The target is a MarR family transcriptional regulator from Eikenella.

Target sequence: MPAIRRIYGYTPSAVPAIFCDLLYPRGIRKETFAAVQWLKDIAPSAELRRWYHAAPQERFPEFAARYTEELQSGSAHAALLALKKQLTAAPDTVLLTAVRCPQQSHLSVLAEVLGWEKVDWGEGA

Starting nanobody, numbered sequentially along its chain: QLQLVESGGGLVQAGGSMRLSCAASRNIRYFTMGWHRQAPGKQRELVAKILVTSINYADSVKGRFTISRDNTKNTVYLQMNSLKVEDTAVYYCAAYVIAEDETYWGQGTQVTVSS

Every structure and binding outcome here is a computed prediction, and none has been checked by experiment.

What happens when the nanobody takes Y to N at position 30, in CDR1, and T to E at position 53, in CDR2? Predicted binding is weaker, so the starting design remains the template. The Y30 ring lies against the target's A64, V109 and E112, while T53 only grazes the target's A65. The new design cannot be placed reliably. A small polar amide probably replaces the ring poorly, though either substitution could contribute.

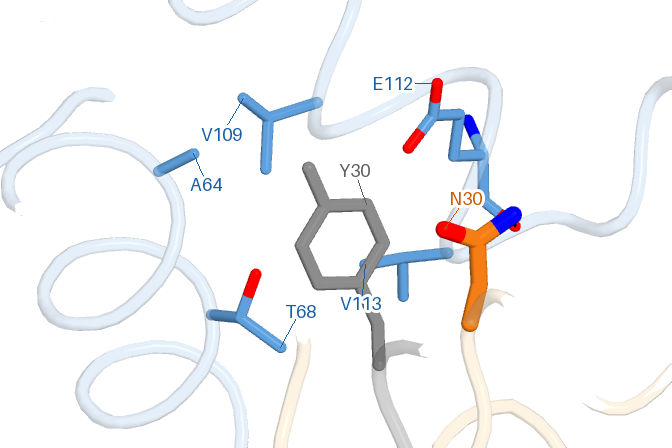
Y to N at position 30, with the old side chain gray, the new one orange, and target residues A64, T68, V109, E112 and V113 blue. These views use one predicted model apiece and draw its polar contacts as dashes; the discussion ignores those that don't recur across predictions.

How does S to D at position 54, in CDR2, fare alone? It comes out about level in the prediction and is not kept. Serine forms a hydrogen bond with the target's E69, whereas aspartate puts a negative charge beside that acid. The exchange looks unfavorable, and the contacts do not explain why it is tolerated.

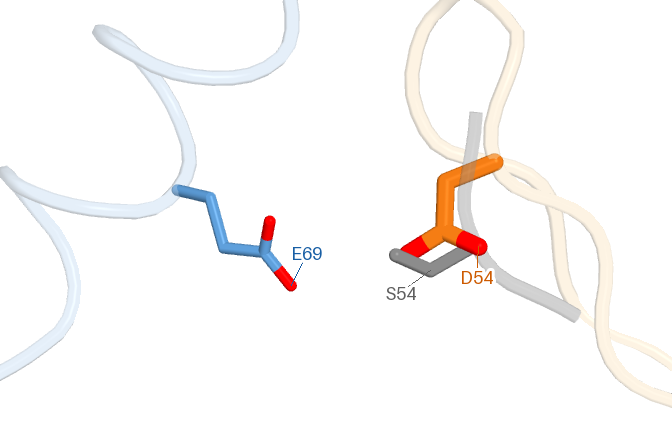
S to D at position 54, shown with the target's E69.

What about Y to M at position 30 together with V to I at position 52, in CDR2? This design comes out behind in the prediction. In the template, Y30 covers the target's A64, V109 and E112, and V52 rests on the target's A65, but the variant has no dependable position. Both replacements are hydrophobic, which suggests that shape matters at one site or both.

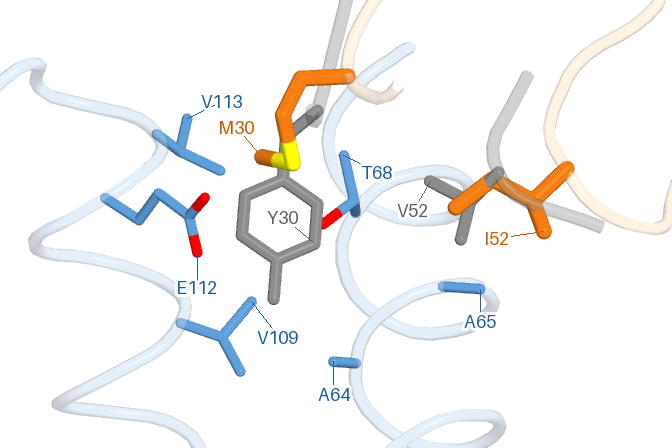
Y to M at position 30 and V to I at position 52, with target residues including A64, A65, V109 and E112.

Suppose S to D at position 54 is paired with F to N at position 31, in CDR1: what follows? Predicted binding is stronger, and this design becomes the template. D54 again trades a hydrogen bond for a like charge near the target's E69. Since that made little difference alone, the gain points to N31. Neither F31 nor N31 touches the target steadily, so the effect may be indirect, perhaps through the loop's shape.

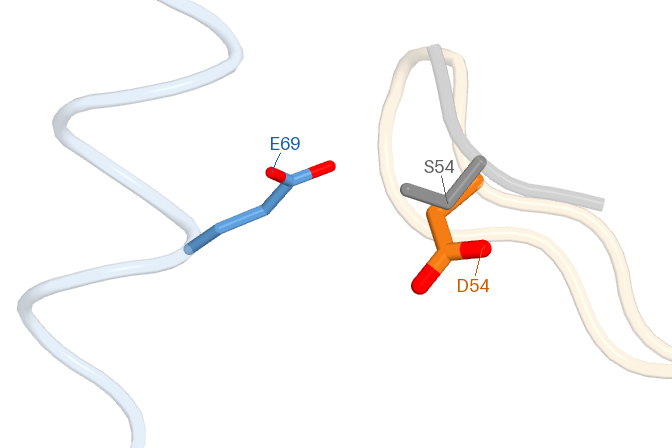
S to D at position 54 beside the target's E69.

What comes of changing two CDR1 neighbors, R to Y at position 29 and Y to L at position 30? The pair is predicted to destabilize the complex greatly. R29 forms a salt bridge with the target's E112, and Y30 here spans the target's A64, T68, V109, E112 and V113. No trustworthy arrangement emerges for the variant. Tyrosine lacks the positive charge and leucine the broad ring, so both may be costly.

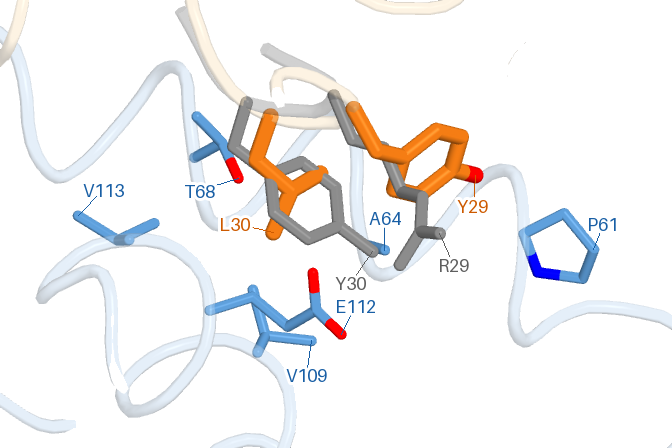
R to Y at position 29 and Y to L at position 30, with target residues including A64, T68, V109 and E112.

How does the template respond to D to G at position 101, in CDR3? It gives a design that comes out far behind in the prediction. D101 leans against the target's H77, and with glycine the binding geometry becomes uncertain. Removing the side chain probably costs that contact and may also make the loop too flexible.

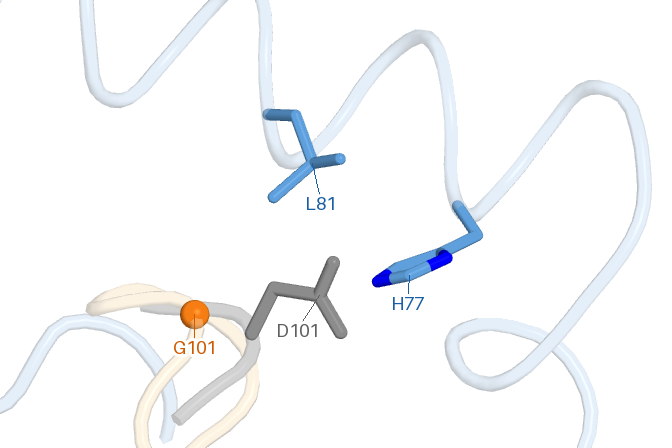
D to G at position 101, laid onto the template's pose, with the target's H77 and L81.

And D to N at position 101? This substitution is predicted to stabilize the complex and joins the template. Asparagine is about the size of aspartate but uncharged. Where D101 rests on the target's H77, N101 only brushes H77 and L81, so these lighter contacts do not account for the gain.

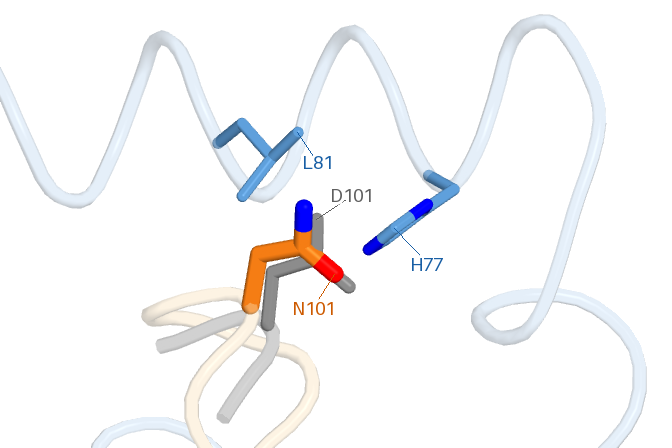
D to N at position 101, with the target's H77 and L81.

What is the effect of D to H at position 54 with I to S at position 98, in CDR3? Predicted binding is much weaker. D54 makes only slight contact with the target's E69. I98, however, nestles among the target's L71, Q72, L80 and V113, and its backbone forms a hydrogen bond with the target's H77. The variant cannot be positioned with confidence. Putting a small polar serine in that largely hydrophobic patch is the likelier cause, although it is not tested alone.

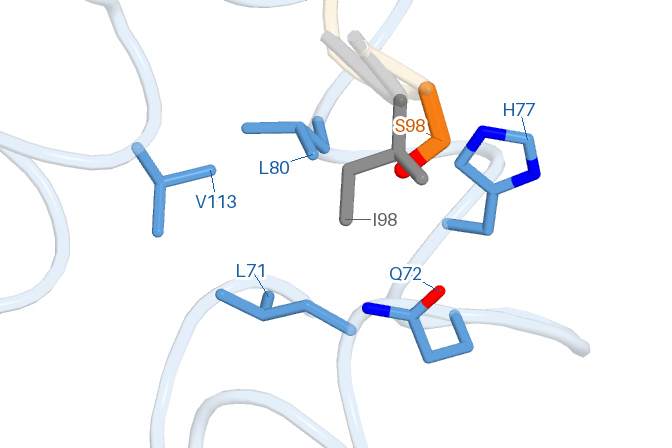
I to S at position 98, laid onto the template's pose, with the target's L71, Q72, H77, L80 and V113.

What does Y to N at position 30 do by itself? The design falls far behind in the prediction. Tyrosine covers the target's A64, T68, V109 and E112, and asparagine leaves the nanobody without a reliable placement. This time the loss belongs to position 30 alone, supporting the idea that this helical surface needs a large ring across it.

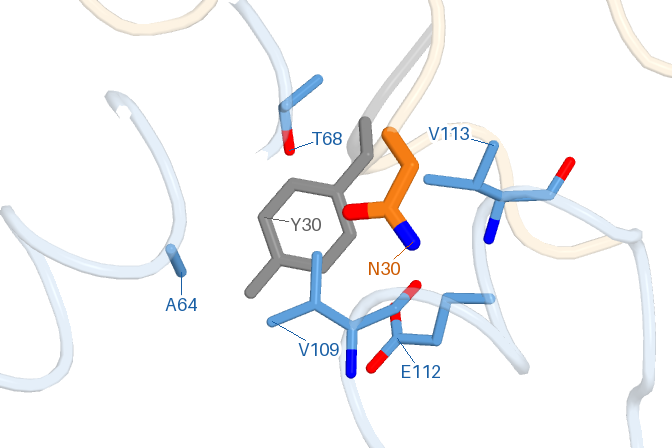
Y to N at position 30, laid onto the template's pose, with the target's A64, T68, V109, E112 and V113.

Where does Y to H at position 96, in CDR3, lead? It comes out ahead in the prediction and is carried forward. Y96 just reaches the target's H77, while the smaller H96 has no lasting contact with the target. No new interaction explains the gain, though a smaller ring might let the loop settle more comfortably.

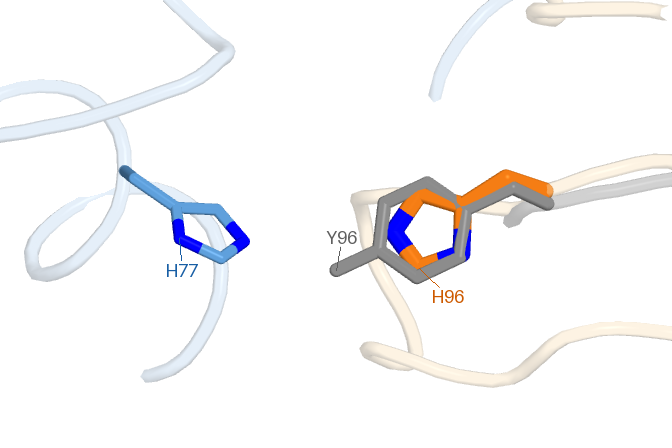
Y to H at position 96, with the target's H77.

How about R to T at position 29 plus L to P at position 51, in CDR2? Together they are predicted to destabilize the complex severely. In the template, R29 pairs with the target's E112 and L51 sits against the target's Q72, but the variant's placement is uncertain. Threonine cannot form the salt bridge, and proline may distort the backbone. Their shares of the loss cannot be separated.

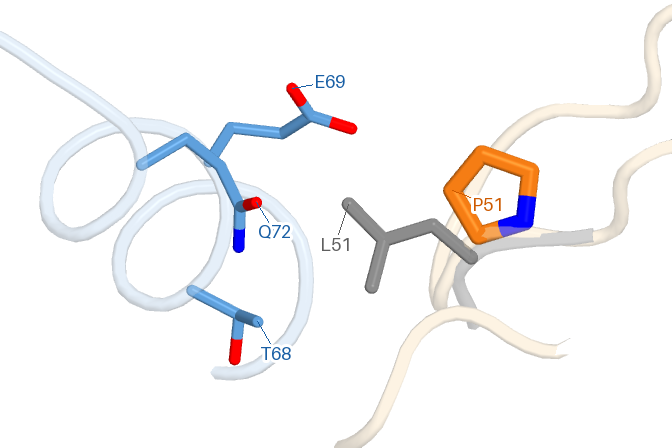
L to P at position 51, laid onto the template's pose, with the target's T68, E69 and Q72.

What if N to K at position 27, in CDR1, accompanies A to M at position 99, in CDR3? Predicted binding is far weaker. N27's hydrogen bond to the target's E112 gives way to glancing contacts with E112 and E117. A99 fits against the target's L80 and L114, and methionine also reaches K84 and V113. Elsewhere, however, the binder's L51 loses the target's Q72, and I98 loses both the target's L80 and the backbone hydrogen bond to H77. The longer side chain at 99 may push its neighbors away, though K27 could also contribute.

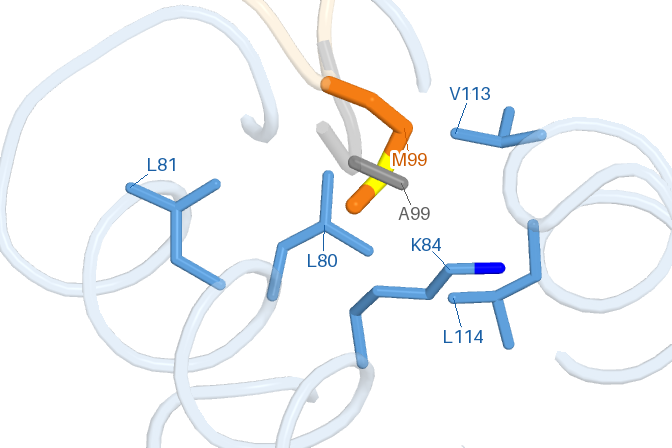
A to M at position 99, with the target's L80, L81, K84, V113 and L114.

How does a design with T to V at position 53 and A to V at position 99 compare? It comes out far behind in the prediction. T53 has no steady partner on the target, whereas A99 lies against the target's L80 and L114. The variant yields no reliable complex. Suspicion falls on the branched valine at 99, which may be too bulky, but the pairing leaves that open.

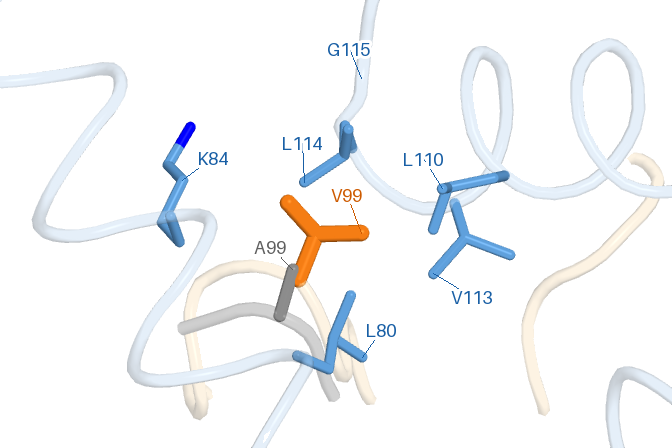
A to V at position 99, laid onto the template's pose, with target residues including L80, K84, V113 and L114.

What happens when A to V at position 99 comes instead with N to D at position 101? Much weaker binding is predicted. V99 keeps the target's L80 and L114 and adds K84, while D101 loses asparagine's light touch on the target's H77 and L81. The backbone hydrogen bond from I98 to the target's H77 disappears, as it does in the M99 design. That shared loss suggests crowding at 99, although no design changes that position alone.

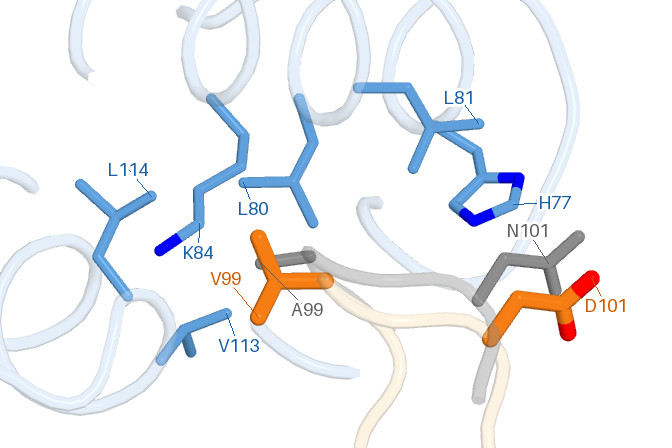
A to V at position 99 and N to D at position 101, with target residues including H77, L80, L81, K84 and L114.

What does E to D at position 100, in CDR3, bring? Predicted binding is essentially unchanged, and the template keeps E100. Glutamate skims the target's L81 and K84, while the shorter aspartate forms a salt bridge with K84. Such a bridge may add little because both charges already interact well with water.

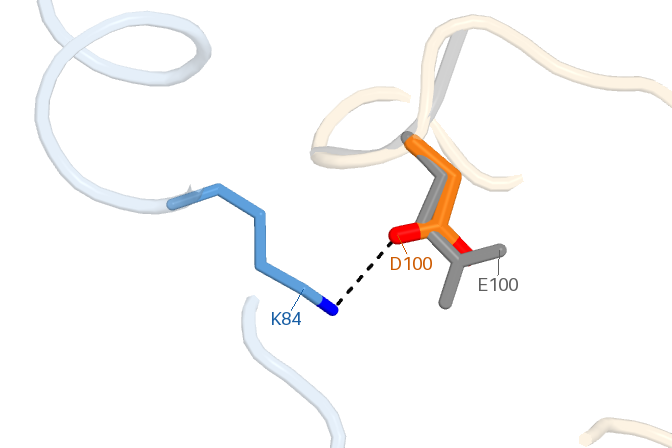
E to D at position 100, with the target's K84.

How do I to L at position 28, in CDR1, and N to D at position 101 fare together? They are predicted to stabilize the complex, and both are kept. Neither I28 nor L28 contacts the target steadily, and D101 brushes the target's H77 and L81 just as N101 does, so the contacts leave the gain unexplained. The earlier preference for N101 hints that L28 helps indirectly, but it is not tested alone.

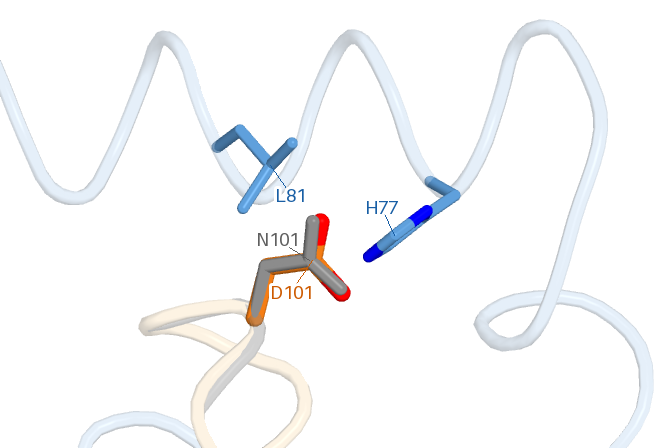
N to D at position 101, with the target's H77 and L81.

This design is the best of the series and comes out far ahead of the start in the prediction, with a confidently modelled interface. It carries I to L at position 28, F to N at position 31, S to D at position 54 and Y to H at position 96, while position 101 is back to its starting aspartate.

Final sequence: QLQLVESGGGLVQAGGSMRLSCAASRNLRYNTMGWHRQAPGKQRELVAKILVTDINYADSVKGRFTISRDNTKNTVYLQMNSLKVEDTAVYYCAAHVIAEDETYWGQGTQVTVSS

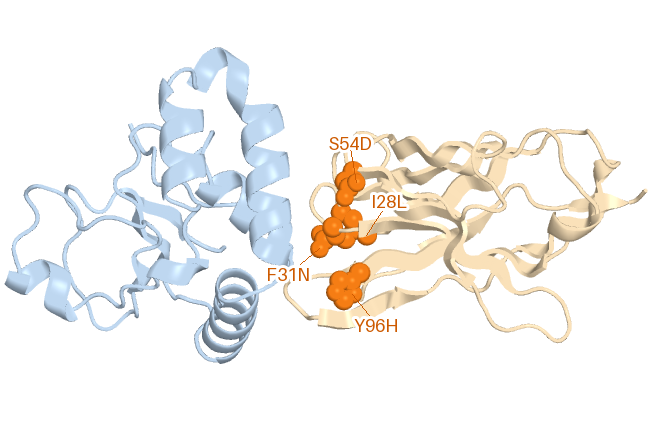
The whole final complex, with the target pale blue, the binder pale orange and the side chains that differ from the start as orange spheres.

Against this target, the predictions favor a binder that covers hydrophobic patches on the helices and supplies polar partners for the target's E112. In CDR1, that means an aromatic Y30 over the target's A64, V109 and V113, with a positive R29 and a hydrogen-bonding N27 meeting E112. In CDR2, hydrophobic L51 and V52 lie along the target's A65, T68 and Q72. In CDR3, a branched hydrophobic I98 meets the target's Q72, L80 and V113 and bonds through its backbone to H77, while a small A99 fits against the target's L80, V113 and L114.

The predictions accept serine or aspartate at binder position 54, either acid at 100, and aspartate or asparagine at 101, and they favor N31 and H96 despite their lack of steady contacts. They argue most directly against asparagine at 30 and glycine at 101. On the less certain evidence of paired substitutions, they also discourage removing the charge at 29, placing proline at 51, making 98 small and polar, or enlarging 99, even when the larger residue reaches more of the target.